# Fitting a nanobody to an SGNH/GDSL hydrolase

The surface this nanobody covers is formed by two stretches of an SGNH/GDSL hydrolase family protein. One is a largely hydrophobic loop running into a helix, and the other is a loop mixing aromatic, polar and acidic residues.

Target sequence: MKTIRLISSIFILLVISCTPNSSFEYSLSTDSSEQPDDSFDPNASYNILFVGNSLTYYNNLPGLVKEEAATRGIIINTRMLASSNYAIVDHWAEGEVQTLISSGIYDFVVIQQGPSSLEFGFNMLVNSGADYANLCQANNTRLAYYMVWPALVYYHTFDNVIANYTAAAEANNAILCPVGRRWKEHFDQTNDFSYYDPDGFHPSFEGSRFAAEVIVQSLNLQ

Starting nanobody: QVQLQESGGGLVQAGGSLRLSCAASGRNFLILVMGWYRQAPGKERELVATITIPGNKVYADSVRGRFTIARDNAKNTVYLQMNSLNPEDTAVYYCNAFAEKPGKGKLTQYWGQGTQVTVSS

Here is the predicted structure of the unmutated complex.
């Protein structure tokens, strides 16, 4: 059930404004069901775009982030661009993520890919991440890295996942949302691994809810 | 409670073989991942091999091609066949498992007490 049905034309972006960011002025926008719609709450303090794969869409993580912010009295809008088995370079190659970021309506873009414990994944976090960082800066948007975790069969790589996400966020002056580190701290202290779903990789509902808490804290929403 | 019991360690000459076994005991549990780690004197514990219920396997680079992990799900037992052993394989070998904890449904990590493997030159 992917409701990221981009209303395929932000077509109504046209049109009242002549600026490069006229879709902001269009307010609204855009369609796919992309008639003008008001699904974004105009009273929200922040708009957040999530870009990732199953580790982002499982348990509707963006929805859980919205709920967590609300418990703190903060209204946010969320949008998700997530596809099974995608890395951040795959979203970039398709071009939709650039269109969303260039609309200029997001305060944060939260990117996630696989565990990235090896050199290839690390280089992608840094180099493709730099493309995201540059575009975000050009659009007054802050980039954040959602640090994830390895499958249990690869549990021994956890420290590399943590190191690589941390170094990539630092390299691109991005916010780190250190969900994987916080998971590992929990496991070390409690020996309770129930943030993993029974498949040994995807997050359980509790794992996703904890991830949402960490993300809200890390973005420092007020 | 899940308990892990290793067996099969010992002294072997370089080039030789050993087969380690680890049996998990307890009741009303499901083991998602089993595996072997090892720790040589003065070194940190490191992965040797892991295996999932469907049979997906991971090996450390240093043992790939020489060691084979296998799992008998009906017996909750994991085996490590170690061939072409060399002195650098000398270590205490620990069985490891991730299992759902009886009674609470919590997923928990368990370790055996370890079995010594010594490879003489």
């Amino acid at each position: 059930m992917k409701t990221i049905r981009l209303i395929s034309s932000i077509f109504i972006l046209l049109v009242i404004s002549c600026t490069p960011n006229s879709s902001f002025e269009y307010s609204l926008s855009t369609d796919s069901s992309e008639q003008p719609d008001d699904s974004f709450d105009p009273n929200a303090s922040y708009n957040i775009l999530f870009v990732g794969n199953s580790l982002t869409y499982y348990n509707n993580l963006p929805g859980l982030v919205k709920e967590e912010a609300a418990t703190r009295g903060i209204i946010i809008n969320t949008r998700m661009l997530a596809s099974s088995n995608y890395a951040i370079v795959d979203h970039w190659a398709e071009g939709e993520v650039q269109t969303l970021i260039s609309s200029g309506i997001y305060d944060f873009v939260v990117i996630q890919q696989g565990p990235s414990s090896l050199e290839f994944g690390f280089n992608m976090l840094v180099n493709s991440g730099a493309d995201y960082a540059n575009l975000c800066q050009a659009n007054n948007t802050r980039l954040a890295y959602y640090m994830v975790w390895p499958a249990l069969v690869y549990y021994h790589t956890f420290d590399n996942v943590i190191a690589n996400y941390t170094a990539a966020a630092e390299a691109n002056n991005a916010i780190l949302c250190p969900v994987g580190r916080r998971w590992k701290e929990h496991f070390d202290q409690t020996n309770d691994f129930s943030y993993y779903d029974p498949d040994g990789f995807h997050p359980s509902f509790e794992g996703s809810r904890f991830a949402a808490e960490v993300i809200v804290q890390s973005l420092n929403l007020q | 409670q899940v308990q892990l019991q290793e067996s099969g360690g010992g002294l072997v000459q370089a080039g030789g073989s050993l087969r380690l076994s680890c049996a998990a005991s307890g009741r009303n549990f499901l083991i998602l991942v089993m595996g072997w780690y090892r720790q040589a004197p003065g070194k940190e514990r490191e992965l040797v091999a892991t295996i999932t219920i469907p049979g997906n396997k991971v090996y450390a680079d240093s043992v790939r091609g020489r060691f084979t992990i296998a799992r008998d799900n009906a017996k909750n037992t994991v085996y490590l066949q170690m061939n072409s052993l060399n002195p650098e394989d000398t270590a205490v070998y620990y069985c490891n498992a991730f299992a759902e904890k009886p009674g609470k449904g919590k997923l928990t990590q368990y370790w055996g007490q370890g079995t010594q493997v010594t490879v003489s030159s």

All structures and outcomes here are computed predictions, not laboratory measurements. Numbering is sequential along each chain rather than following an antibody scheme. Mutations are always in the binder, and each variant is compared with the parent sequence, the best design so far.

## 1. Position 107

What does Leu107→Ile do in CDR3?

Predicted binding is improved. Both residues pack against target Phe193 and hydrogen-bond through their backbone to target Phe193 and Ser194. Isoleucine also reaches target Tyr196, so its branching may suit this aromatic patch better. Binder Glu100 gains contact with target Pro198, while binder Thr108 loses its packing against target Asn191. Ile107 is carried forward.

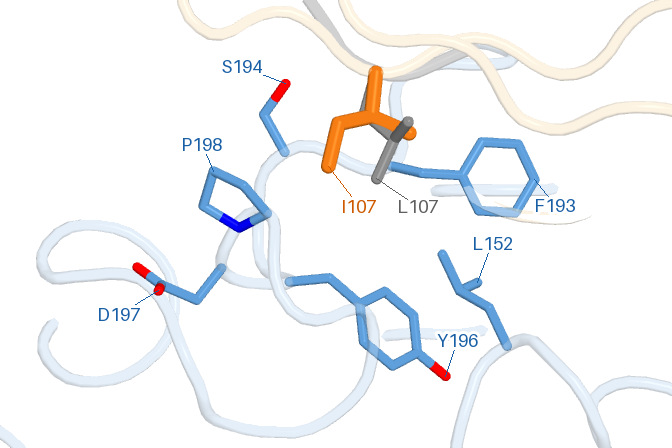
Leu107→Ile near target Phe193, Ser194 and Tyr196, with the old side chain gray, the new one orange and target residues blue. Dashes in these pictures mark polar contacts in a single prediction; the text goes by what most predictions agree on, which may be fewer bonds.

## 2. Position 51

How does Ile51→Tyr fare in CDR2?

The modelled interface deteriorates sharply. Isoleucine only grazes target Val153, and tyrosine makes no stable contact. Binder Leu32 also loses its packing against target Pro198, suggesting that the larger ring disturbs neighbouring loops.

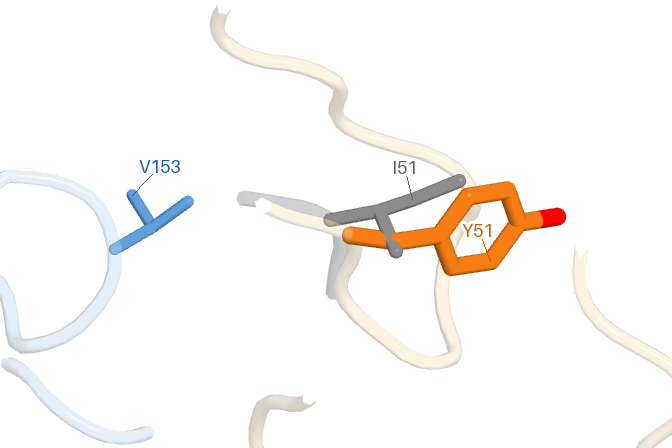
Ile51→Tyr beside target Val153.

## 3. Position 108

Does Thr108→Ser in CDR3 make a difference?

Predicted binding is essentially unchanged. Threonine brushes target Asn191 and Phe193, whereas serine hydrogen-bonds to the Asn191 backbone, perhaps merely replacing a bond to water. The parent sequence keeps threonine.

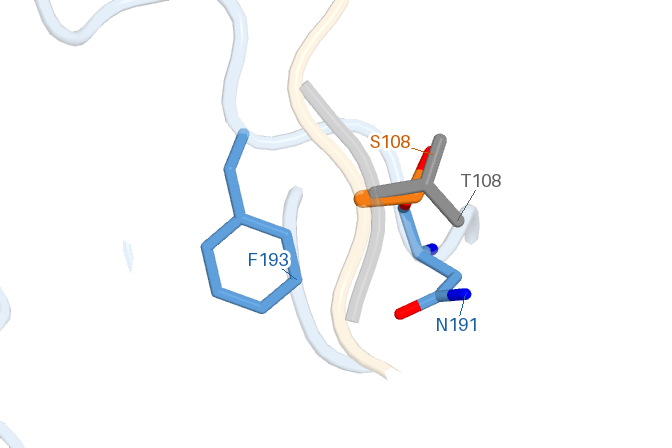
Thr108→Ser with target Asn191 and Phe193.

## 4. Position 56

What follows from Asn56→Glu in CDR2?

Predicted affinity increases. Asparagine lightly touches target Val153, and glutamate skims both Val153 and Tyr154. In the framework, binder Tyr37 now packs against target His156, so the benefit may be indirect. Glu56 joins the parent sequence.

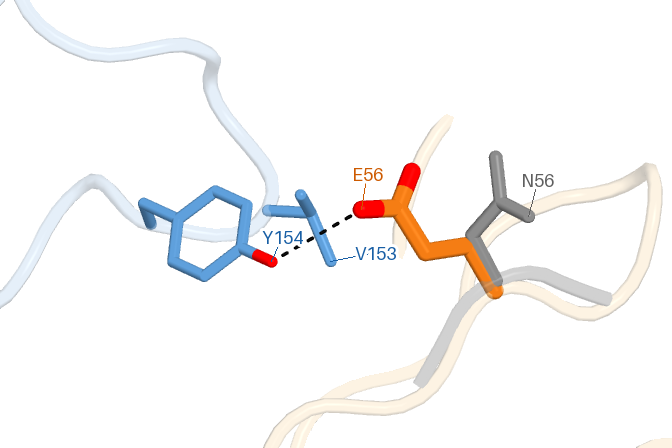
Asn56→Glu near target Val153 and Tyr154.

## 5. Positions 105 and 107

How do Gly105→Ser and Ile107→Trp act together in CDR3?

The pair is predicted to be highly damaging. Serine preserves glycine's backbone hydrogen bond to target Ser194. Tryptophan keeps isoleucine's contacts, reaches target Pro198 and bonds to the backbone of target Tyr196. However, binder Val33 and Glu100 lose their packing against target Leu152 and Pro198, respectively. Crowding is plausible, though this variant cannot separate the mutations.

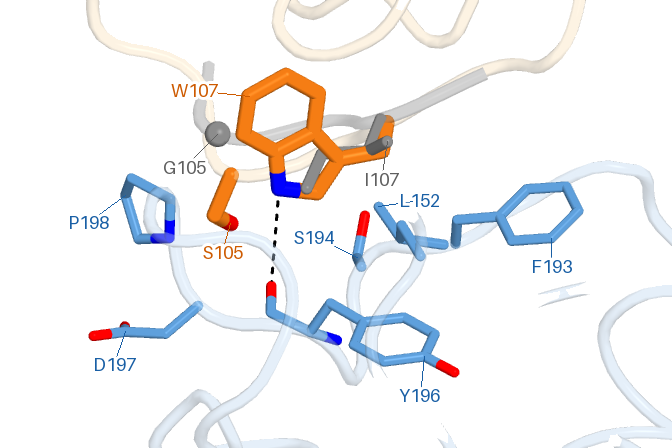
Gly105→Ser and Ile107→Trp with target Phe193, Ser194, Tyr196 and Pro198.

## 6. Position 107

What about the polar substitution Ile107→Asn?

This variant is predicted to bind far worse. Asparagine retains the backbone bonds and packing against target Phe193, but trades packing against target Tyr196 for a bond to its backbone. Gains elsewhere, including a salt bridge from binder Lys106 to target Asp192, do not compensate. The aromatic patch probably prefers a nonpolar partner.

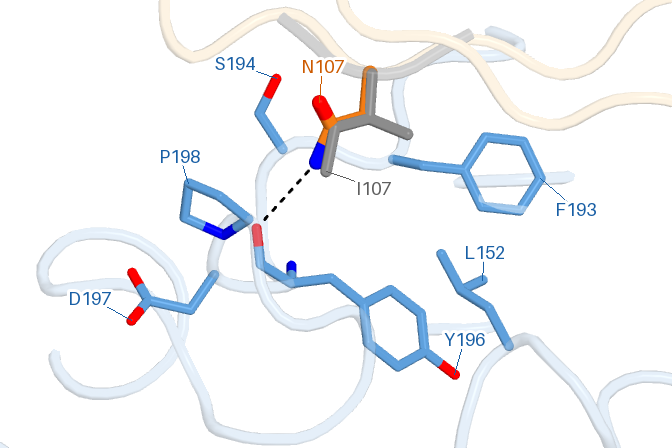
Ile107→Asn beside target Phe193, Ser194 and Tyr196.

## 7. Positions 56 and 108

What happens when Glu56→Asp accompanies Thr108→Tyr?

Predicted binding is reduced. The shorter aspartate loses a light touch on target Tyr154. Tyrosine packs against target Asp192, which threonine does not, and seems to displace binder Lys106 there. Either mutation could be responsible.

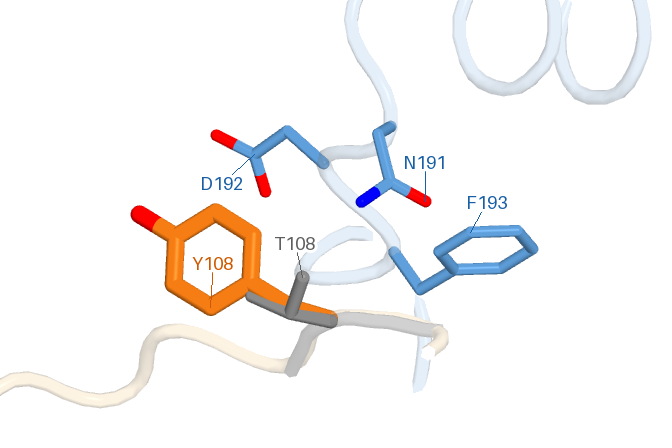
Thr108→Tyr with target Asn191, Asp192 and Phe193.

## 8. Position 58

What is the effect of Val58→Ala in CDR2?

Predicted affinity decreases. Valine spans target Val153 and Tyr154, but alanine reaches only Tyr154. Binder Glu56 settles against that ring, while binder Val33 and Tyr37 lose their packing against target Val153 and His156, respectively. Valine's extra carbons probably help seat this side of the interface.

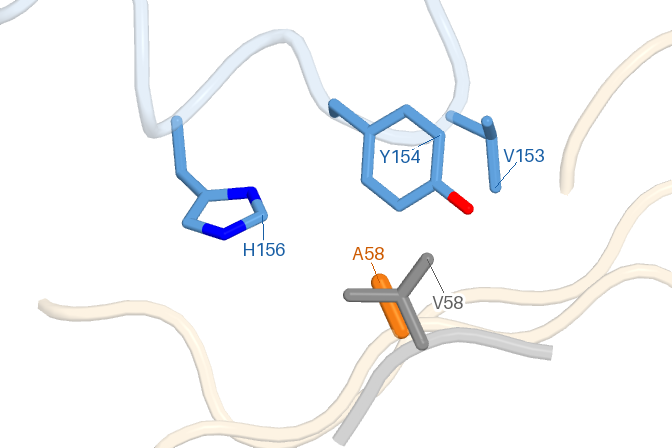
Val58→Ala near target Val153, Tyr154 and His156.

## 9. Position 29

How does CDR1 respond to Phe29→Tyr?

The mutation is predicted to be tolerated, with no clear gain. Neither ring contacts the target consistently, which probably explains why the added hydroxyl matters little. Phe29 stays.

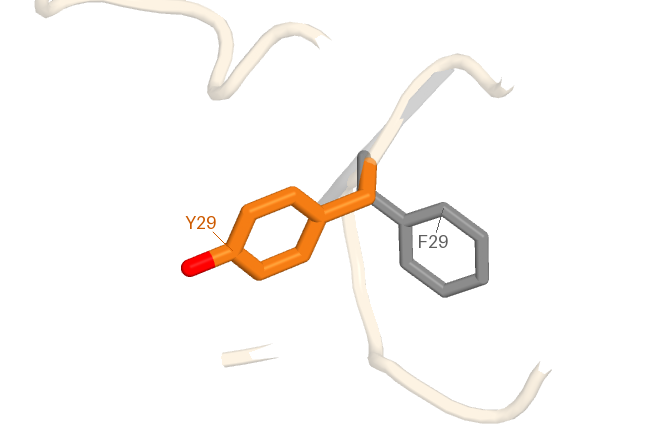
Phe29→Tyr, with no target residue close enough to draw.

## 10. Positions 56 and 105

What results from combining Glu56→Gly and Gly105→Tyr?

Predicted binding is greatly reduced. Gly56 no longer skims target Tyr154, and Tyr105 loses the backbone hydrogen bond to target Ser194. Glycine permits unusual backbone shapes, so adding or removing it could alter either loop.

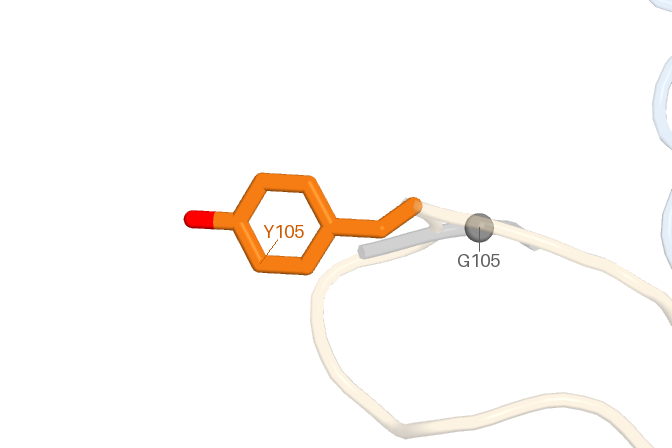
Gly105→Tyr, with no target residue near enough to show.

## 11. Positions 32 and 51

How does Leu32→Phe in CDR1 fare alongside Ile51→Val in CDR2?

The modelled interface deteriorates severely. In the parent sequence, Leu32 rests against target Pro198 and Ile51 grazes target Val153. The variant cannot be placed reliably on the target, so contacts do not reveal which mutation matters.

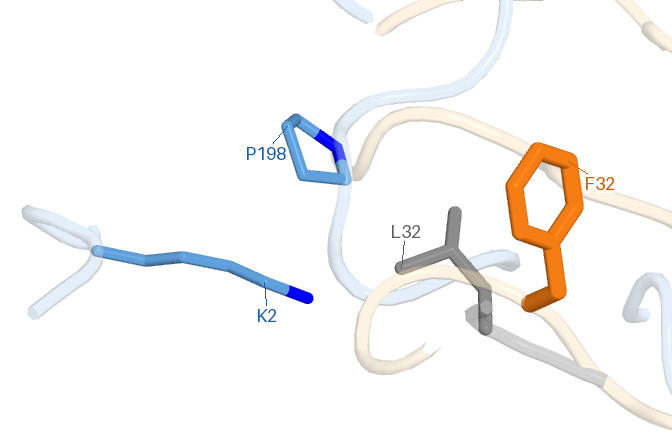
Leu32→Phe, overlaid on the parent's pose, with target Lys2 and Pro198.

## 12. Position 33

What does Val33→Asn do in CDR1?

Predicted affinity decreases steeply. Valine sits against target Leu152 and Val153, whereas the asparagine variant has no dependable binding orientation. A likely reason is that these hydrophobic side chains offer an amide no hydrogen bonds in exchange for lost water.

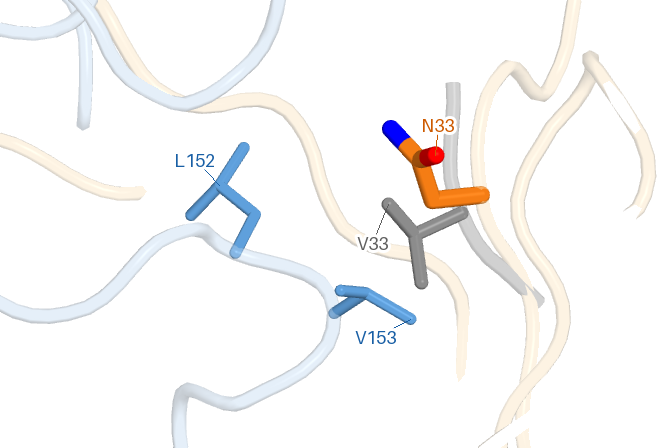
Val33→Asn, overlaid on the parent's pose, with target Leu152 and Val153.

## 13. Position 107

How does Ile107→Trp behave alone?

It is predicted to bind much worse. Tryptophan keeps the backbone bond to target Phe193 but packs against target Leu152 and Pro198 instead of Phe193 and Tyr196. The bond to target Ser194 disappears, and binder Thr50 and Val58 lose their hold on target Val153. The ring appears too large, and is damaging even without Ser105.

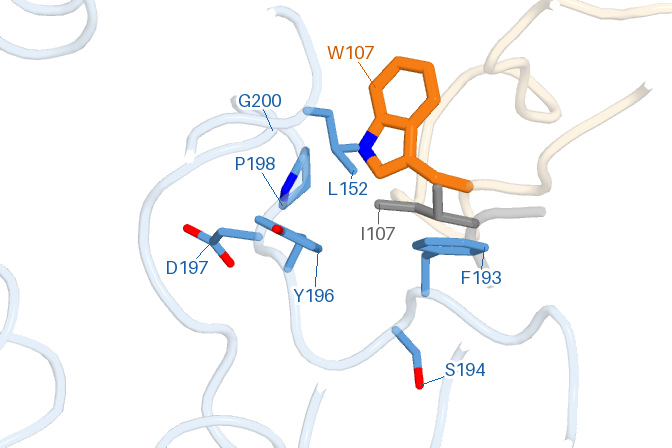
Ile107→Trp among target Leu152, Phe193, Tyr196 and Pro198.

## 14. Positions 56 and 98

What comes of Glu56→Gln in CDR2 with Phe98→Pro in CDR3?

The combination is predicted to be severely damaging, and no trustworthy pose emerges. Glu56 is peripheral in the parent sequence, while Phe98 bridges target Leu152, Tyr155 and Phe193. Losing that ring and constraining the backbone is the likelier cause, although neither mutation is tested alone.

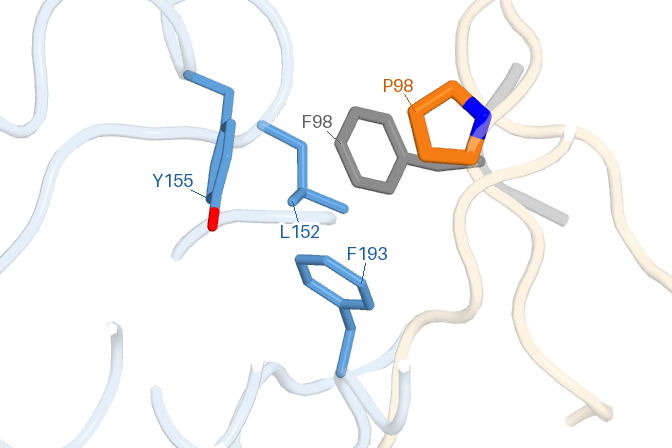
Phe98→Pro, overlaid on the parent's pose, with target Leu152, Tyr155 and Phe193.

## 15. Positions 58 and 108

How do Val58→Ala and Thr108→Tyr combine?

Predicted binding is strongly reduced. Alanine again loses target Val153, and tyrosine again replaces binder Lys106 against target Asp192. The drop exceeds that for Val58→Ala alone, suggesting that tyrosine adds its own cost.

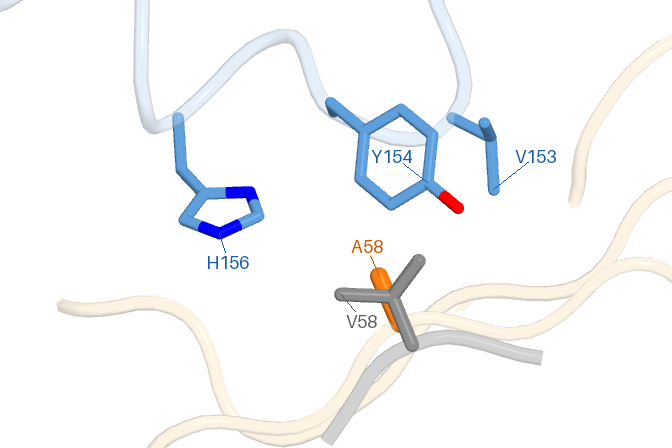
Val58→Ala with target Val153, Tyr154 and His156.

## 16. Position 32

What happens with Leu32→Asp in CDR1?

The modelled interface deteriorates markedly. Leucine's packing against target Pro198 dwindles to a faint touch, and binder Tyr37 loses target His156. A short, charged side chain is probably a poor match for proline's nonpolar ring.

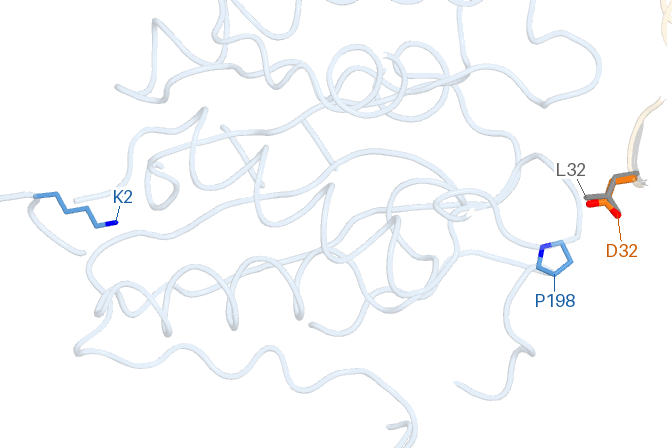
Leu32→Asp with target Lys2 and Pro198.

## 17. Positions 53 and 100

What do Ile53→Arg in CDR2 and Glu100→Tyr in CDR3 do together?

The pair is predicted to be advantageous. Neither residue at position 53 holds a stable target contact. Tyr100 packs against target Pro198, as glutamate does, and aromatic rings often pair well with proline. That may explain the gain, but neither mutation is isolated. Both are kept.

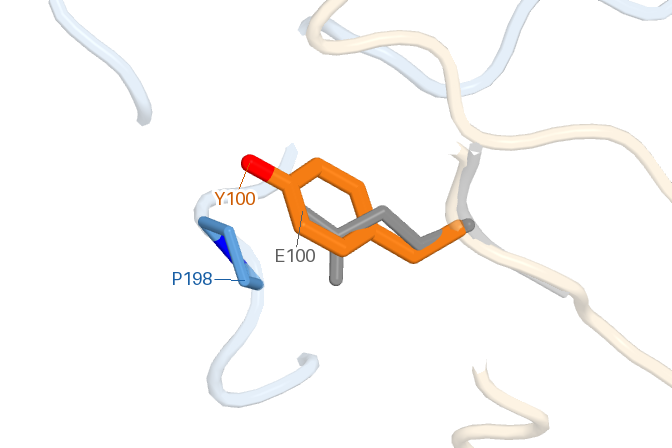
Glu100→Tyr beside target Pro198.

## What this target wants from a binder

The best design carries Ile53→Arg, Asn56→Glu, Glu100→Tyr and Leu107→Ile. It has a confidently modelled interface and is predicted to bind far better than the starting nanobody.

Final sequence: QVQLQESGGGLVQAGGSLRLSCAASGRNFLILVMGWYRQAPGKERELVATITRPGEKVYADSVRGRFTIARDNAKNTVYLQMNSLNPEDTAVYYCNAFAYKPGKGKITQYWGQGTQVTVSS

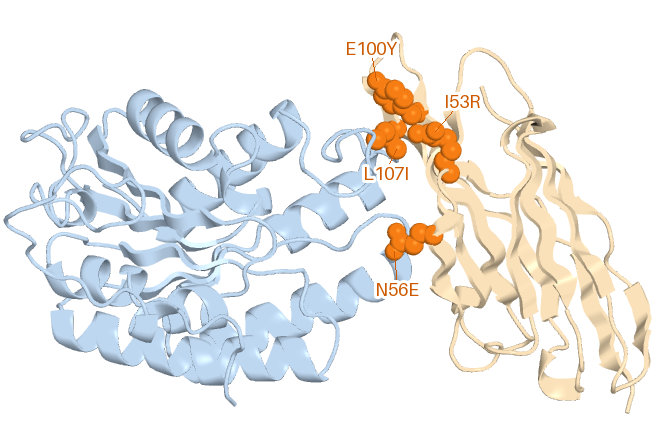
The final complex, with the target pale blue, the binder pale orange and side chains that differ from the start as orange spheres.

Along the target's Leu152 to His156 stretch, the predictions favor nonpolar packing from binder Val33 and Val58. Binder Thr50 bonds to the backbone of target Val153, binder Thr52 packs against the same residue, and framework Tyr37 and Leu47 cover target His156. Glutamate is preferred to asparagine at binder position 56, and the ring of binder Phe98 links both target stretches.

Along the target's Asn191 to Pro198 loop, the predictions favor backbone hydrogen bonds from binder Gly105, Ile107 and Gln109, with a medium, branched hydrophobic side chain at 107. Binder Leu32 and Tyr100 cover target Pro198.

They argue against polar replacements at binder positions 32, 33 and 107, bulky rings at 51, 107 and probably 108, and trimming Val58. Extra hydrogen bonds alone are no guarantee of better predicted binding, especially when hydrophobic packing is lost.